The starting design is a helical minibinder of 86 residues, which lays its second and third helices against a DUF5675 domain-containing protein from Pseudomonadota. All structures and binding effects described here are predicted by computer, and none has been measured in a laboratory.

Target sequence: MIKLLLETKTIPGVATFGQLFVNGRHFAYSLELEWVNNAKNISCIPAGTYDLRWHSSPKFGMVLALYNLNLGVTLNGNSQRTYVYFHAGNTTADTTGCILLGKSWNPNLWGLDDSDTAIKEFYRLVDNNPGVTLEIKRL

Starting binder sequence: QKELLEVLNLEEKIKELREEVEKLKEKIENDENEEEIFDEGAEIYKRIREDAKAAKDEEQEEEFKEIEKELNKAMFKVLIDFFKKQ

Computed backbone of the complex, before any changes:
Amino acid sequence: MIKLLLETKTIPGVATFGQLFVNGRHFAYSLELEWVNNAKNISCIPAGTYDLRWHSSPKFGMVLALYNLNLGVTLNGNSQRTYVYFHAGNTTADTTGCILLGKSWNPNLWGLDDSDTAIKEFYRLVDNNPGVTLEIKRL
Amino acid sequence: QKELLEVLNLEEKIKELREEVEKLKEKIENDENEEEIFDEGAEIYKRIREDAKAAKDEEQEEEFKEIEKELNKAMFKVLIDFFKKQ
């Protein structure tokens, strides 16, 4: 069974930057919005352990969604956060609360490089390991 | 006269921001407290965004972008070093 860990650091006023580890080995870099009290459309989601569920998004097609009912992150319209995905994007302009992945950070943009590749690799990893969960730590 | 005072005030704010970025770069080079550096960087980003609202033309907008770019380079180094310690 593989263990997924996303460790992040927020630079207030900028974004949340992270590294995704698989069994303790670096897999990808991440980018999210900064923390703004879990507010919809402007904040990253809370730290904790999330289920990863496949979801058909009208905008992005098949994506991995984060799910934790106790943290209010779900796939319906009745919780604090809904439809929070991993998807491709290089800067925070590409997200309203979702998690972006890349092969490296791009310091010129405070963004990511090769997000499409990173996302496809992550989707394949989870598809090959059904039932895996993700721990998010906000450092 | 009022318009001239606004231009001079903005130029002084740009100068102050550049000086703050240079001071922060020195703190980073001296391996000073990382959490203090993150907090100071966050304040400078906030100040850049607030002061940039007063920009009157493309040249002034570009000056704020250049300041932010220099700050990004400095803060990126701190971020990388932070993650190496984890």

The binder's third helix presents M75, F76, L79, I80 and F83 to a largely aromatic surface formed by the target's F17, W105, P107 and W110, with nearby strand residues such as K9. The binder's N72 hydrogen-bonds to target W110, while its F82 and Q86 reach target L139.

On the binder's second helix, E35 forms a salt bridge with target K9, and F38, A42, Y45 and R49 follow the target's stretch from K9 to V14. Each step mutates the baseline, meaning the best design so far, and is compared with it.

The first step changes F to V at position 82, F to L at position 83 and Q to D at position 86. Predicted affinity is much lower. V82 only grazes target L139 and gives up target K9, D86 leaves L139, and L83 keeps most of the phenylalanine's neighbours. The binder's E35 also loses its salt bridge. Removing two aromatic rings plausibly leaves this end of the interface underfilled, but no single mutation can be blamed. The baseline stays.

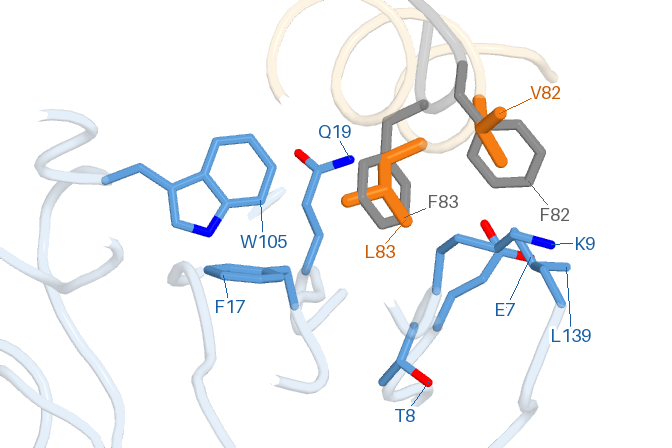
F to V at position 82 and F to L at position 83 near target K9, F17, W105 and L139, with old side chains gray, new ones orange and target residues blue. In every panel, a dashed line is a polar contact in that particular model; the text counts only contacts that most of the models share.

Next come L to E at position 4, E to N at position 68 and K to R at position 69, and the design ranks better. Position 4, on the first helix, is away from the target either way. N68 makes a hydrogen bond to target W110 that the glutamate did not, and R69 rests against target N108, which the lysine only brushed. The binder's Y45 and L71 now lie against W110 too, although Y45 and R49 lose hydrogen bonds. Closer enclosure of this tryptophan may explain the gain, but the credit belongs to the group. All three mutations enter the baseline.

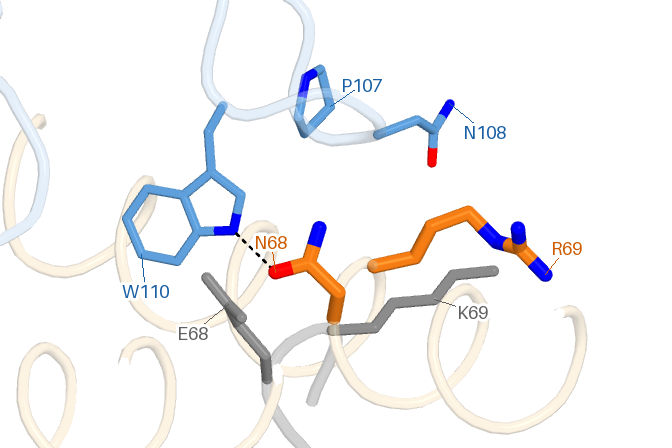
E to N at position 68 and K to R at position 69, beside target P107, N108 and W110.

Changing Q to N at position 86 leaves predicted binding unchanged. The glutamine at the binder's tip lies against target L139, whereas the shorter asparagine just skims L139 and E7. That terminal contact seems to be worth little, and Q86 remains.

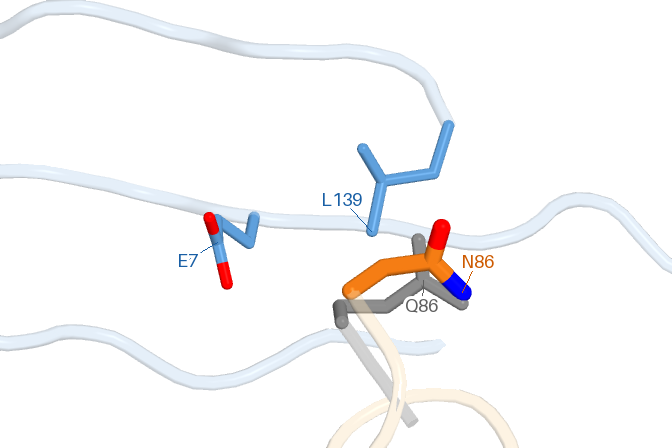
Q to N at position 86, near target E7 and L139.

With L to F at position 79, there is a large predicted loss. The leucine sits in the middle of the interface against target K9, F17 and W105. The phenylalanine touches target I11 and F17 instead, and the binder's neighbouring F76 loses its hold on target F17 and W110. The rigid ring is probably too bulky here and disturbs the packing around it, so L79 is kept.

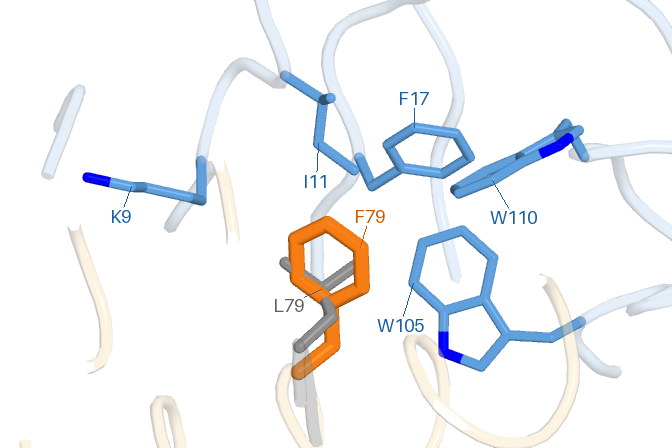
L to F at position 79, among target K9, I11, F17, W105 and W110.

The following step combines N to I at position 72, K to L at position 73 and L to I at position 79. It ranks about the same. I72 trades a hydrogen bond to the backbone of target P107 for nonpolar contact with P107, L109 and W110, and L73 also settles against P107. I79 takes the same target partners as F79 did, but the binder's F76 keeps its contacts, which supports size as the phenylalanine's problem. Gains and losses could be cancelling, and none of these mutations is carried forward.

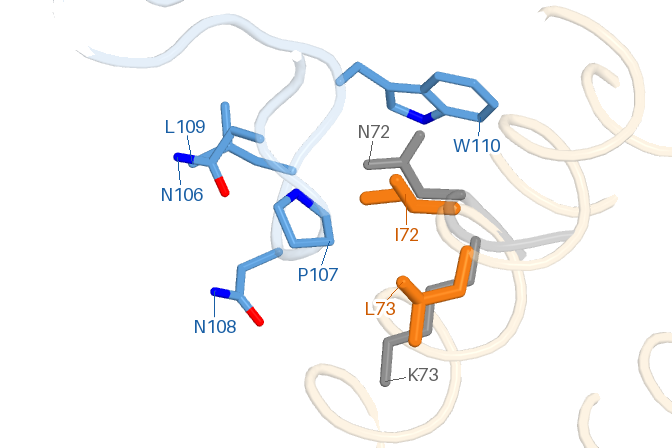
N to I at position 72 and K to L at position 73, along target residues N106 to W110.

On its own, N to A at position 72 gives a predicted gain. The hydrogen bond to the backbone of target P107 disappears, and the alanine's methyl group lies against target P107 and W110. The binder's N68 adds a backbone hydrogen bond to W110, though its L79 and F83 slip off target W105. A small nonpolar side chain may let the helix sit closer, without the cost of stripping water from an amide. A72 joins the baseline.

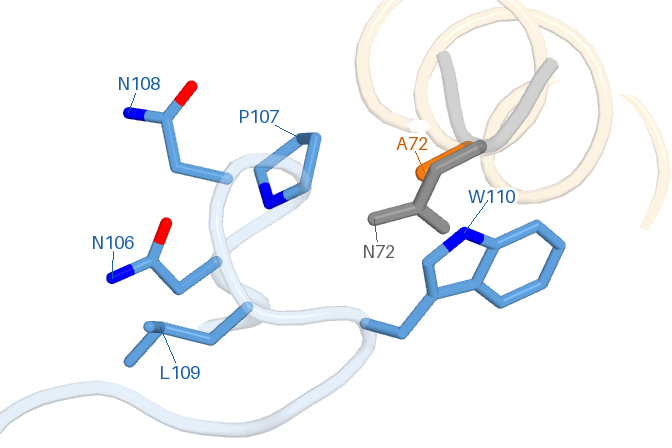
N to A at position 72, next to target P107 and W110.

Replacing Q with Y at position 86 makes no appreciable difference to predicted affinity. The tyrosine leans on target L139 just as the glutamine does. A larger surface apparently earns nothing at the end of the chain, and the baseline holds.

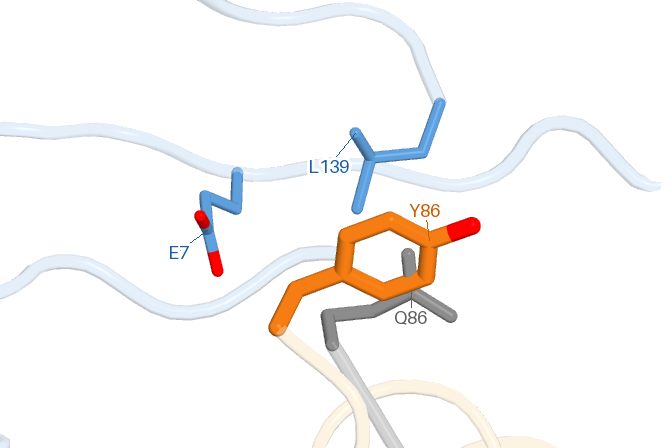
Q to Y at position 86, near target E7 and L139.

After N to W at position 68, the ranking is again level. The tryptophan keeps the backbone hydrogen bond to target W110 and replaces the asparagine's side-chain bond with packing against target L109 and W110. The two ways of engaging this edge appear roughly equivalent, and N68 stays.

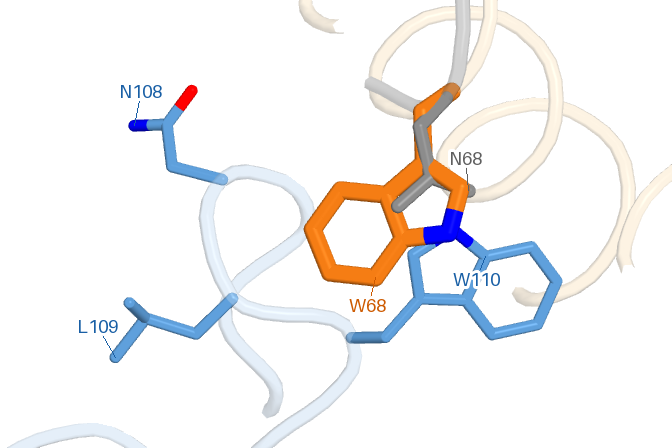
N to W at position 68, beside target N108, L109 and W110.

For A to G at position 42, predicted affinity is higher. Both residues make only glancing contact with target I11, P12 and V14, so the local contacts do not explain the result. Elsewhere, the binder's K46 meets target G13 and its M75 meets target I11, while its N68, R69 and K73 lose contacts around target P107 to W110. Glycine usually destabilizes a helix, but removing the methyl group may let this one settle nearer the target's loop. G42 is carried forward.

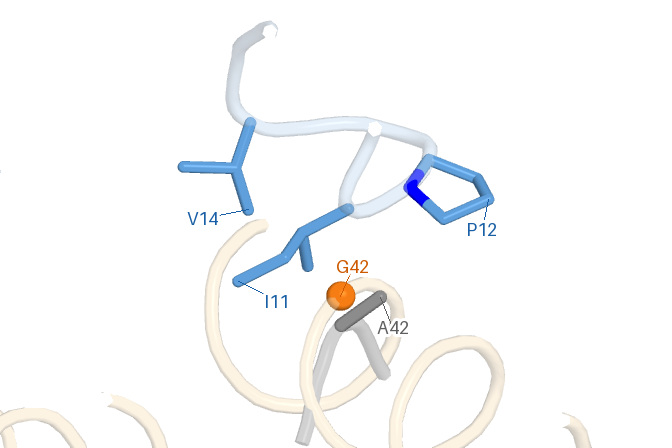
A to G at position 42, facing target I11, P12 and V14.

Reversing a charge with E to R at position 62 has a neutral effect on predicted binding. Neither side chain engages the target. The binder's L79 and F83 regain target W105 without benefit, a reminder that contacts can shift far from a mutation and mean little. The baseline keeps E62.

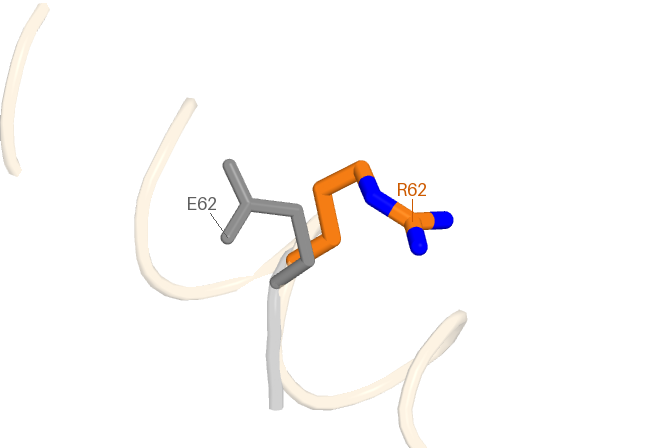
E to R at position 62, with no target residue close enough to show.

The design with M to I at position 75 ranks alongside the baseline. Methionine spans target I11 and W110, while the shorter, branched isoleucine reaches only W110. Nonpolar cover for the tryptophan seems sufficient here, but with no gain M75 stays.

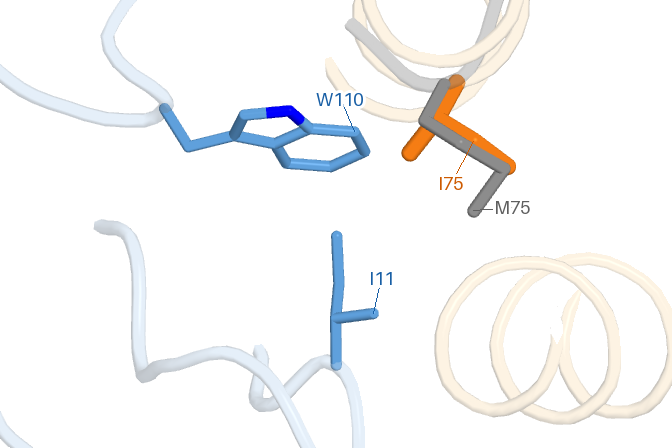
M to I at position 75, near target I11 and W110.

Predicted affinity holds steady with K to Q at position 46. Both side chains lie against target G13, which suggests that this contact does not need a positive charge. The mutation is not adopted.

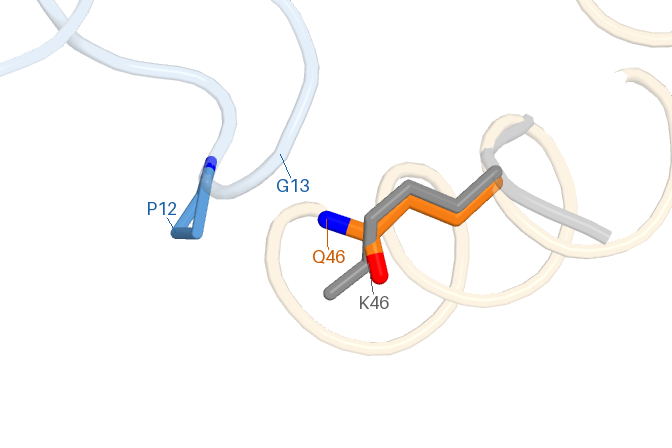
K to Q at position 46, by target P12 and G13.

Swapping I for D at position 80 yields neither a predicted gain nor a loss. The isoleucine rests on target W105, whereas the aspartate hydrogen-bonds to target W105 and Q19. These bonds may repay the lost nonpolar contact, as is plausible at a rim where a charge can stay partly in water. I80 is retained.

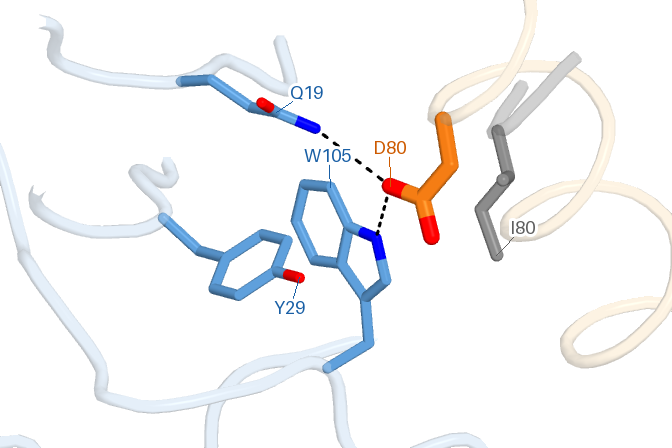
I to D at position 80, near target Q19, Y29 and W105.

On the first helix, E to K at position 26 leaves the ranking where it is. Neither residue contacts the target, so the charge has no direct partner there, and the baseline is unaltered.

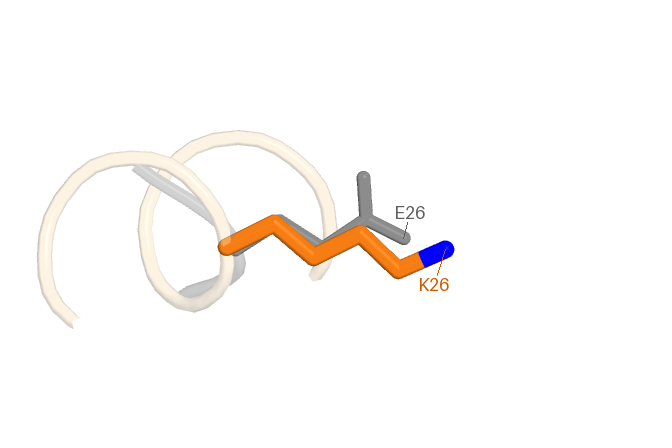
E to K at position 26, with no target residue in range.

With K to E at position 73, predicted binding is unchanged. In this baseline the lysine has no lasting contact with the target, and the glutamate makes none either. The binder's N68 and R69 pick up contacts with target N108 to no net effect, and K73 remains.

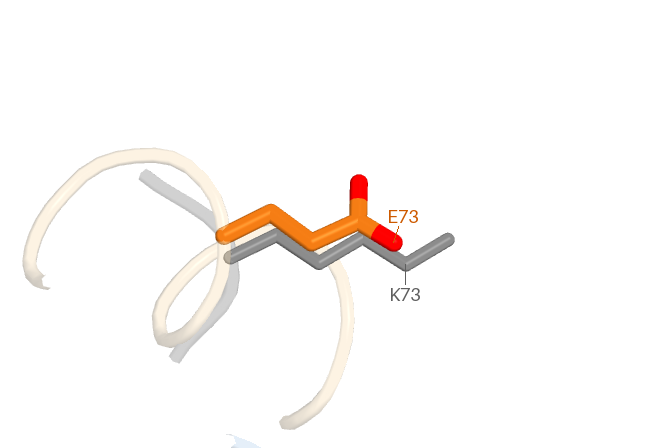
K to E at position 73, with no target residue near enough to draw.

When A changes to F at position 72, the design ranks far worse. The phenylalanine touches the same target residues as the alanine, P107 and W110, but the binder's F76 loses target F17, P107 and W110. The ring likely props the helix away from the surface. Asparagine and, among other mutations, isoleucine were accommodated here, so the space seems to favor alanine and stop short of an aromatic ring. A72 stays.

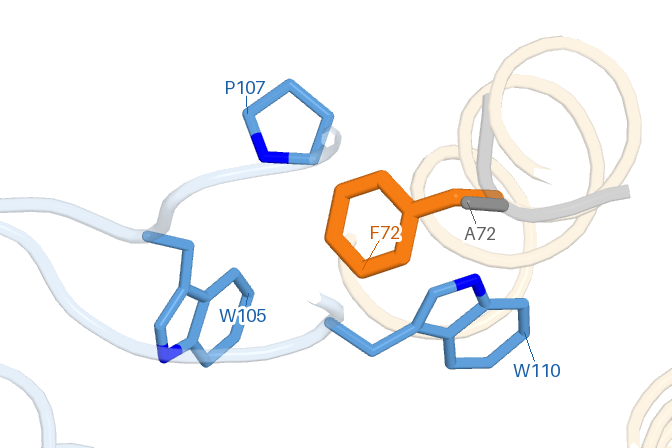
A to F at position 72, against target W105, P107 and W110.

Mutating E to Y at position 35 produces no real change in predicted affinity. The salt bridge to target K9 gives way to a ring lying against that lysine. Either packing substitutes for the charge pair or the pair contributes little, and E35 is kept.

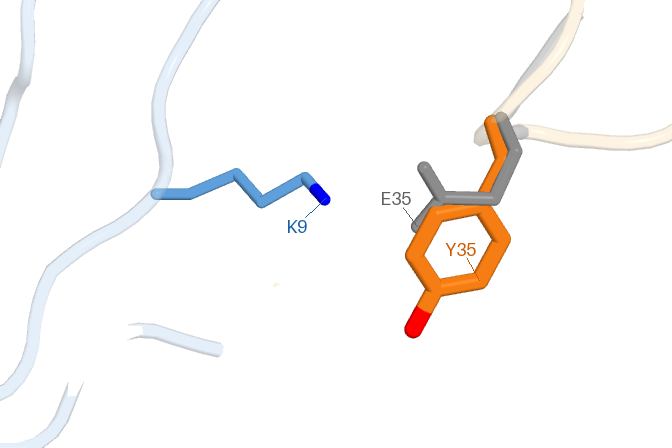
E to Y at position 35, beside target K9.

At the same site, E to K at position 35 also ranks level with the baseline. The new lysine makes no stable contact with the target, so the salt bridge is lost with nothing in its place. This points to the bridge contributing little, as is common for charge pairs exposed to water. The baseline stands.

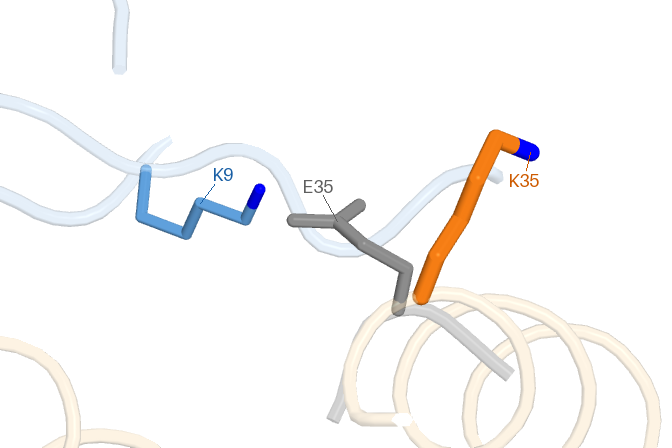
E to K at position 35, near target K9.

The best design overall carries L to E at position 4, A to G at position 42, E to N at position 68, K to R at position 69 and N to A at position 72. It ranks far better than the start, and its interface is predicted with confidence.

Final binder sequence: QKEELEVLNLEEKIKELREEVEKLKEKIENDENEEEIFDEGGEIYKRIREDAKAAKDEEQEEEFKEINRELAKAMFKVLIDFFKKQ

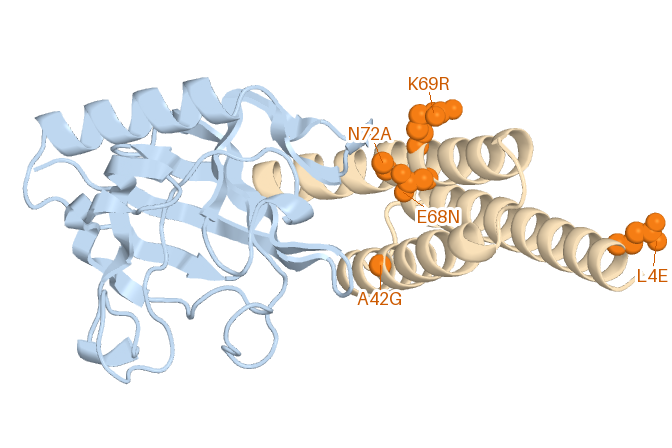
The final complex, with the target pale blue, the binder pale orange and the side chains that differ from the start shown as orange spheres.

For this target, the predictions favor a closely fitted nonpolar helix face across its F17, W105, P107 and W110. The binder's F76 appears central, since both single mutations with large predicted losses dislodge it. Around it, the favored residues are a small alanine at position 72 and an aliphatic side chain of leucine's size at position 79, with phenylalanine avoided at both. The binder's Y45, L71 and M75 enclose target W110, and position 68 can serve it with either an amide or an aromatic ring.

On the second helix, the predictions prefer glycine to alanine at position 42, opposite target I11 to V14. They also favor keeping the binder's F82 and F83 by target K9, although these were only changed together and alongside position 86. Binder positions 26, 35, 46, 62, 73, 80 and 86 tolerate the single substitutions tried, so predicted affinity seems to depend more on a close, uncrowded fit at the centre than on charges at the edge.